# Mutations in a minibinder against a bacterial GntR family regulator

The target is a bacterial transcriptional regulator of the GntR family.

Target sequence: MESSKRPVLYKKASKDLLTKIQSGVWAVGDNLPSEAQLCEMLQVSRQTIRHALQHLQEAGYIHRQQGAATRVISTSSPRKFSQSFNSLGEILNYPRNTYRKNHIEEYVECDVQLQKLLDAPIGSAWYHIGAVRLEEESNLRLAWTDIYILQQFAKLTQNKNHGQHMVYAQIEEEYGVSMAKADVEIYASTFSKLHADLLGVEVGSPCLVVVRKYYDKDGQPFEVTLTQHPEHRYTFKMSLRSSNTENN

Starting binder sequence: MSEIEKFKIEYRKIRKILGKGKGADEARKAMAKLQKMIDSIEDETVFVQAGKMYERLERALAAL

Co-folded model of the target and the binder:
């Protein structure tokens, strides 16, 4: 798995620029200073500025074009990504134009701190995948996700294109598990420093948490996901319709 | 010594402090050092791994 590089200087530069954008120094529609001017302002190399600007574009704050000034497109995370929950597939599947980049893959046992999340006996054996979810076209960072699967399913992470497919579907296809139920919990929280830094948002900013728990026919959980979404990068949307042709 | 090896050494020291059930102030001071180490990590996968280990310590400290 290819690791990402994050030079310390570009991350500091990205934060400094973002602060100026969010404080209104540069408004939506404004051009940023040139790369040369930004290098002078922040006392960093051009390569550092280019990395910082790429990070801000991936987070949805600016638009870069060849031969033109970089323009502010939002002072907050502007990309809105809706997931409609009108069918079972829509409830369980993440949008098709996204993928996961895994950063954590480890064997874990269910302990007191995991027991509530996993709905499983203390000491039960699991495999933990921690990943960033990205939009395919832009590489915009959409969310952080923690995925727990039963230990016997861990080999699926070695599949070609594993990050392109939903994990529960891979378990069903490869191990013959039949999902009987999925519980979905949604609540508000705030971003820790780790995930805020990773996703390019402020520490403590609003976080939409979606927990999905997948159970087999025997009522045993086989996958649990906990996904943290920055405000404005994900909309949980549902249309419910009354039926006039049946006993409602 | 690699960045992650240095981090793990400090991580284990804090686990020892927390395992004794006292020294919460000592643990908090040591965790500030860990956070500075995390902030300097360049490799994103290592950054995430170290950050997750740090969060486990935060939870353990809060349980005291």
């Amino acid at each position: 798995m290819e690791s990402s590089k994050r030079p310390v200087l570009y991350k500091k530069a990205s934060k400094d620029l973002l602060t100026k954008i969010q404080s209104g120094v540069w408004a939506v529609g404004d051009n940023l200073p040139s790369e040369a001017q930004l290098c002078e302002m922040l006392q960093v190399s051009r390569q550092t500025i280019r990395h910082a600007l790429q990070h801000l574009q991936e987070a949805g704050y600016i638009h870069r074009q060849q031969g033109a000034a970089t323009r502010v497109i939002s002072t907050s995370s502007p990309r809105k990504f809706s997931q409609s929950f009108n069918s079972l597939g829509e409830i369980l599947n993440y949008p098709r134009n996204t993928y996961r980049k895994n950063h954590i893959e480890e064997y874990v046992e269910c302990d007191v701190q995991l027991q509530k999340l996993l709905d499983a006996p203390i000491g039960s054996a699991w495999y933990h995948i921690g990943a960033v979810r990205l939009e395919e076209e832009s590489n915009l960072r959409l969310a952080w996700t923690d995925i727990y699967i039963l230990q016997q399913f861990a080999k699926l992470t070695q599949n070609k294109n594993h990050g392109q497919h939903m994990v529960y579907a891979q378990i069903e296809e490869e191990y013959g598990v039949s999902m009987a139920k999925a519980d979905v919990e949604i609540y508000a929280s705030t971003f820790s420093k780790l995930h805020a830094d990773l996703l390019g948002v402020e520490v403590g900013s609003p976080c939409l948490v979606v927990v999905r728990k997948y159970y087999d026919k025997d009522g045993q959980p086989f996958e649990v996901t906990l996904t943290q979404h920055p405000e404005h990068r994900y909309t949980f949307k549902m249309s419910l319709r009354s039926s006039n042709t049946e006993n409602n | 010594m690699s960045e992650i090896e240095k981090f793990k050494i400090e991580y284990r020291k804090i686990r020892k402090i927390l395992g004794k059930g006292k020294g919460a102030d000592e643990a908090r001071k040591a965790m500030a050092k860990l956070q500075k180490m995390i902030d300097s990590i360049e490799d994103e996968t290592v950054f995430v791994q170290a950050g997750k280990m740090y969060e486990r310590l935060e939870r353990a400290l809060a349980a005291l």

All structures and effects reported here come from computational prediction rather than measurement.

Trial 1. E55R is computed to be strongly unfavorable against the starting design, which is the first reference. E55, on the binder's third helix, hydrogen-bonds to target S192 and rests against L194. With arginine, the complex cannot be placed reliably. A longer, positively charged side chain probably cannot replace the carboxylate as a partner for the serine.

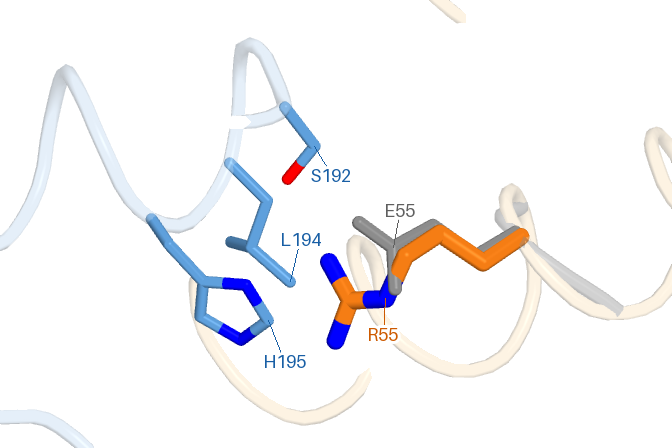
E55R laid onto the reference pose near target S192, L194 and H195, with the old side chain gray, the new one orange and target residues blue. These views use one predicted model apiece and draw its polar contacts as dashes; the description keeps to bonds found in a majority of the models.

Trial 2. I38Y, in the second helix, is computed to be unfavorable. The isoleucine only grazes target R6, and the tyrosine variant has no dependable pose. So slight a contact does not explain the result, though the larger ring may disturb the binder's own packing.

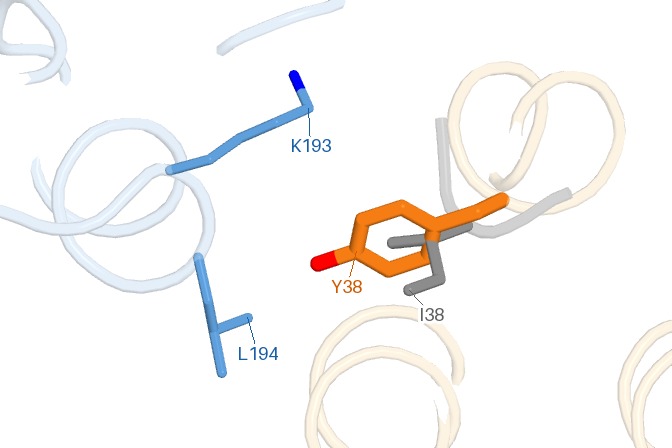
I38Y with target K193 and L194.

Trial 3. For V48E, the computed effect is strongly unfavorable. This third-helix valine nestles among target H103, I104, W144 and L198, and the variant's position on the target is uncertain. The likely cost is that of burying a charge in a largely nonpolar pocket.

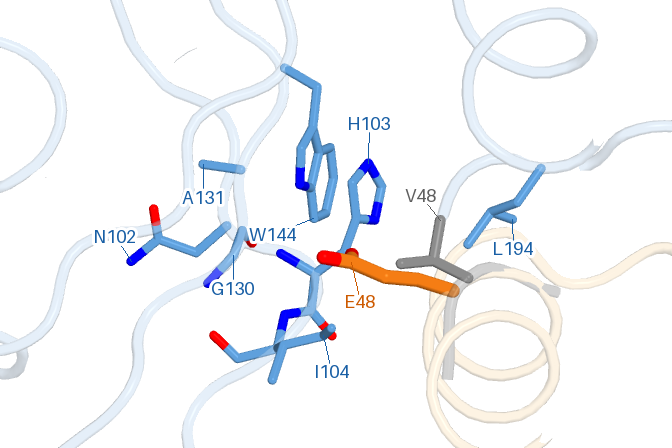
V48E laid onto the reference pose near target H103, I104 and W144.

Trial 4. E42D, in the loop before the third helix, is computed to be favorable. E42 makes a backbone-to-backbone hydrogen bond with target R6, whereas D42 merely brushes Y10. These contacts do not account for the gain; the shorter acid may suit the shape of the loop. The E42D variant becomes the reference.

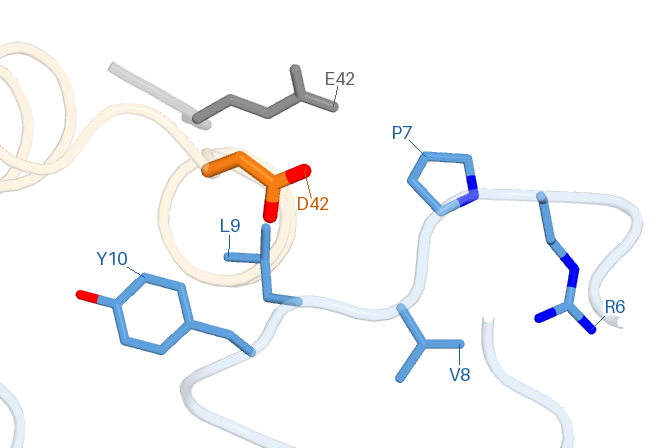
E42D with target residues R6 through Y10.

Trial 5. E55T is computed to be strongly unfavorable. Threonine keeps no lasting contact with the target, giving up both the hydrogen bond to S192 and the packing against L194. Binder K52 also leaves L194, while gaining a salt bridge to target E106. Taken with the arginine result, this suggests that position 55 needs both the reach and the acceptor oxygens of glutamate.

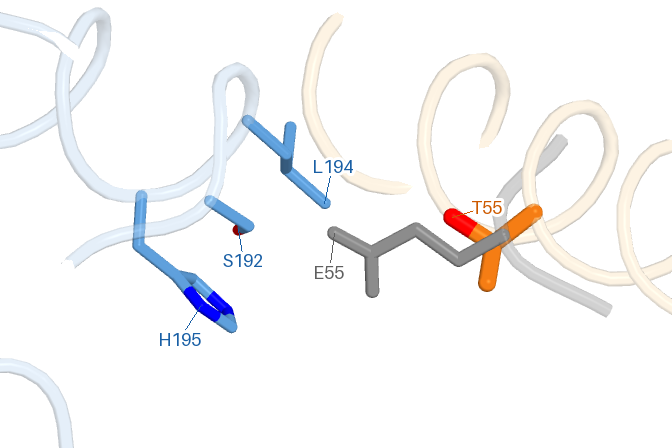
E55T with target S192, L194 and H195.

Trial 6. The computed effect of Q35E is strongly unfavorable. Q35, in the second helix, lies against target K193, and the glutamate variant yields no trustworthy pose. An acid beside a lysine might seem attractive, and the contacts leave the result unexplained. One possibility is repulsion from binder D39, which already pairs with that lysine.

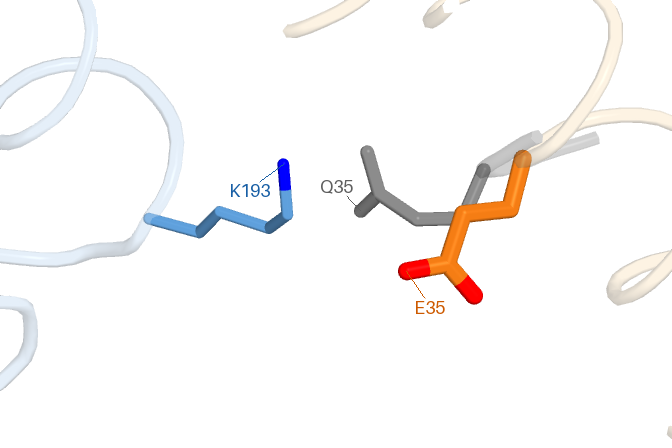
Q35E with target K193.

Trial 7. E44Q is computed to be strongly unfavorable. Near the start of the third helix, E44 forms a salt bridge with target R141 and packs against H103 and L198. Glutamine has almost the same shape, yet the variant cannot be positioned with confidence, which points to the negative charge as the important feature.

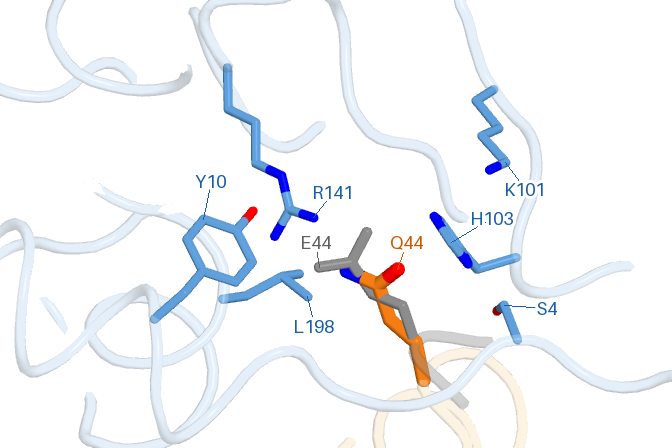
E44Q laid beside target H103, R141 and L198.

Trial 8. K52Y, in the third helix, is computed to be unfavorable. In the reference, the lysine touches target I104 and L194 and hydrogen-bonds to H195. Tyrosine retains these partners and adds packing and hydrogen bonds with W144 and D146. The richer set of contacts brings no benefit, perhaps because the large ring is awkward to accommodate.

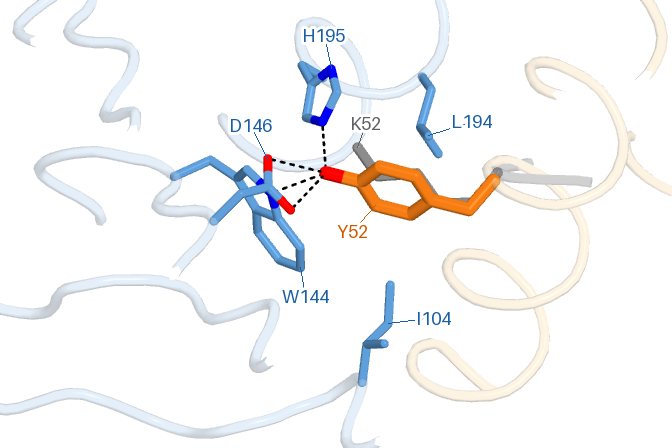
K52Y with target I104, W144, D146, L194 and H195.

Trial 9. For D39S, in the second helix, the computed effect is unfavorable. The aspartate makes a salt bridge with target K193, although it also sits near the like charge of D197. Serine loses both interactions and has only a backbone hydrogen bond with target R6. The salt bridge appears to be worth more than relief from the repulsion.

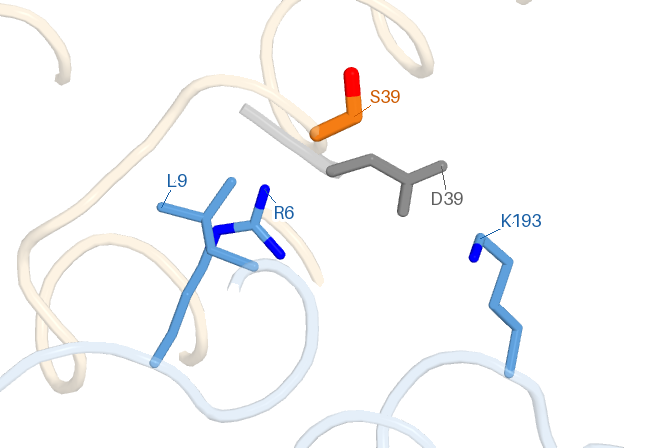
D39S with target R6, L9 and K193.

Trial 10. K52H is computed to be favorable. Histidine keeps the contact with target I104, lets go of L194 and H195, and hydrogen-bonds to E106, while the binder shifts on the target. A compact polar ring may fit between the nonpolar I104 and the acidic E106 better than lysine or tyrosine does, although the shift makes it hard to credit any one contact. K52H joins E42D in the reference.

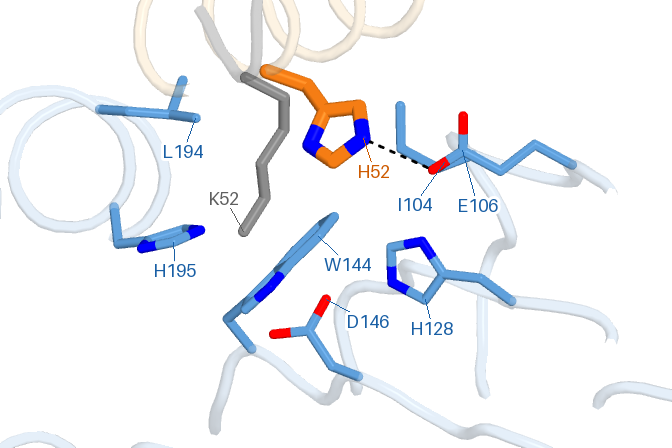
K52H with target I104, E106, H128, L194 and H195.

Trial 11. V48A is computed to be essentially neutral. Alanine still touches target H103 and L198 but no longer reaches I104 or W144, and binder E44 loses its contact with L198. The pocket apparently need not be filled completely, provided its occupant is small and nonpolar. The reference keeps valine.

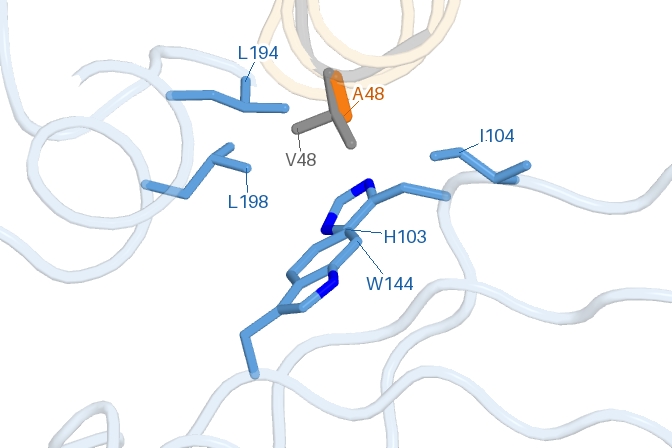
V48A with target H103, I104, W144 and L198, the old binder laid onto the new pose.

Trial 12. H52W is computed to be strongly unfavorable. Tryptophan leans on target I104, E106 and H128, but the hydrogen bond from histidine to E106 is gone. As with tyrosine, a larger aromatic group does not help here, and the lost polar contact probably adds to the penalty.

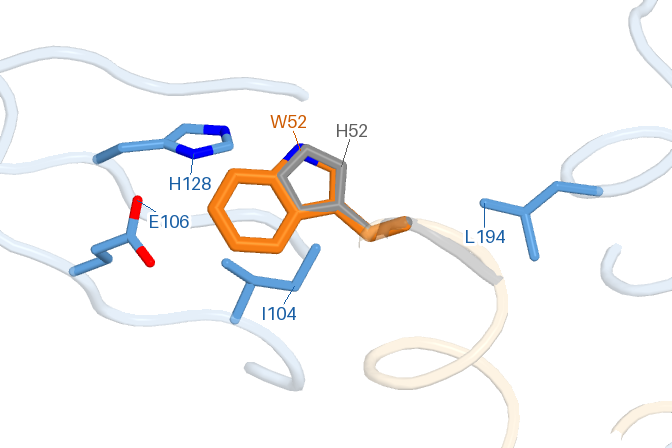
H52W with target I104, E106 and H128, the old binder laid onto the new pose.

Trial 13. Together, Q35D/V48S/G51V are computed to be strongly unfavorable. In the reference, Q35 meets target K193, V48 occupies its pocket, and G51, in the third helix, lightly touches target L194. No reliable pose emerges for the variant. Another acid at 35, a hydroxyl in the pocket and added bulk at 51 could each contribute, and the trial cannot separate them.

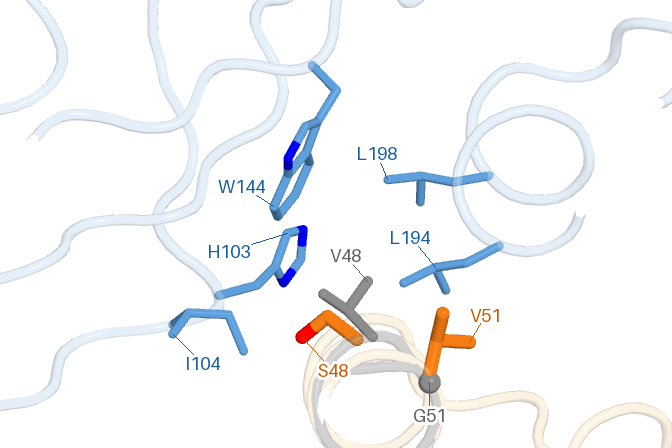
V48S and G51V laid onto the reference pose near target H103, I104, W144, L194 and L198.

Trial 14. The computed effect of V48F is strongly unfavorable. Valine's contacts with target H103, I104, W144 and L198 give way to an uncertain pose. Since alanine is tolerated and phenylalanine is also nonpolar, the ring is probably too large for the pocket.

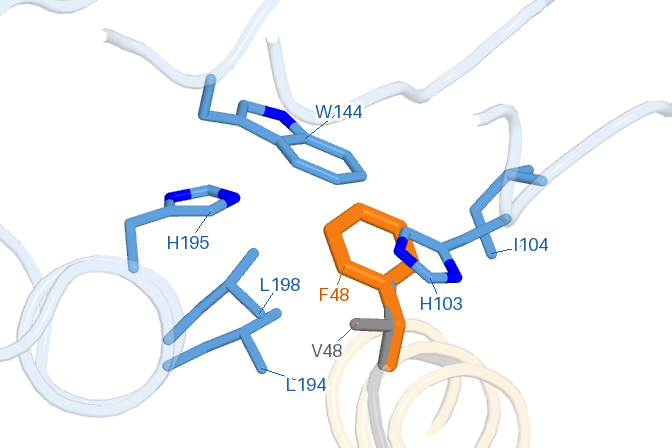
V48F laid onto the reference pose near target H103, I104, W144 and L198.

Trial 15. F7V/F47Y/V48A is computed to be favorable. In the third helix, Y47 preserves the packing of phenylalanine against target L194, D197 and L198 and adds a hydrogen bond to D197. A48 again touches only H103 and L198, and position 7, in the first helix, has no persistent target contact with either side chain. Elsewhere, binder R59 gains contact with target Q113, and binder D39 is no longer close to D197. Because V48A alone is neutral, the tyrosine hydroxyl is a plausible source of the gain, but neither F47Y nor F7V is tested separately. All three mutations are kept.

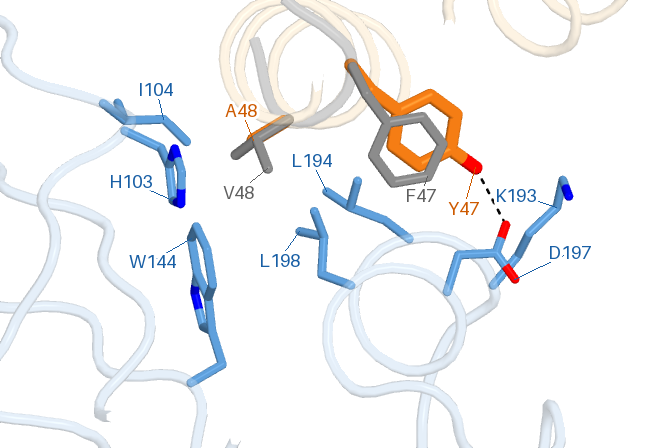
V48A and F47Y with target H103, I104, W144, L194, D197 and L198.

The best design overall carries F7V/E42D/F47Y/V48A/K52H. It is computed to be far more favorable than the start, and its interface is predicted with confidence.

Final binder sequence: MSEIEKVKIEYRKIRKILGKGKGADEARKAMAKLQKMIDSIDDETVYAQAGHMYERLERALAAL

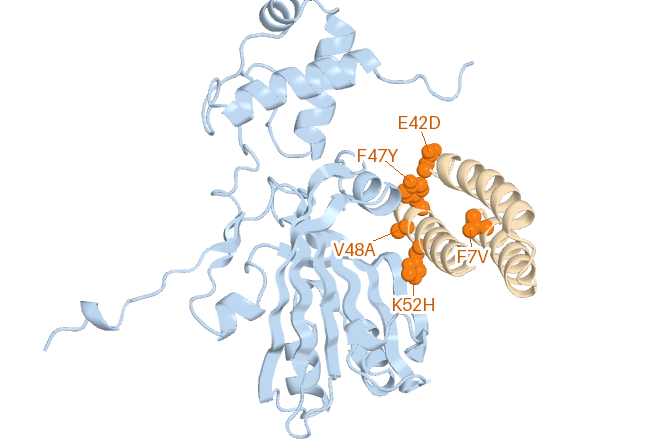
The final complex, with the target pale blue, the binder pale orange and the side chains that differ from the start as orange spheres.

Against this target, the predictions favor an interface carried mainly by the binder's third helix. They favor glutamate at 44 for target R141 and at 55 for S192 and L194, a small nonpolar residue at 48 against H103 and L198, and histidine at 52 between I104 and E106. Position 47 suits an aromatic ring against target L194 and L198, possibly helped by a hydroxyl for D197. In the second helix, Q35 and D39 are preferred beside target K193, and the following loop does better with aspartate than glutamate at 42.

Binder T45 and Q49 also hydrogen-bond to target H103, R56 pairs with E106, and R59 touches Q113, though none of these binder positions is varied. The predictions disfavor charge or bulk at 48, large aromatics at 38 or 52, an acid at 35, and loss of the carboxylate at 39, 44 or 55.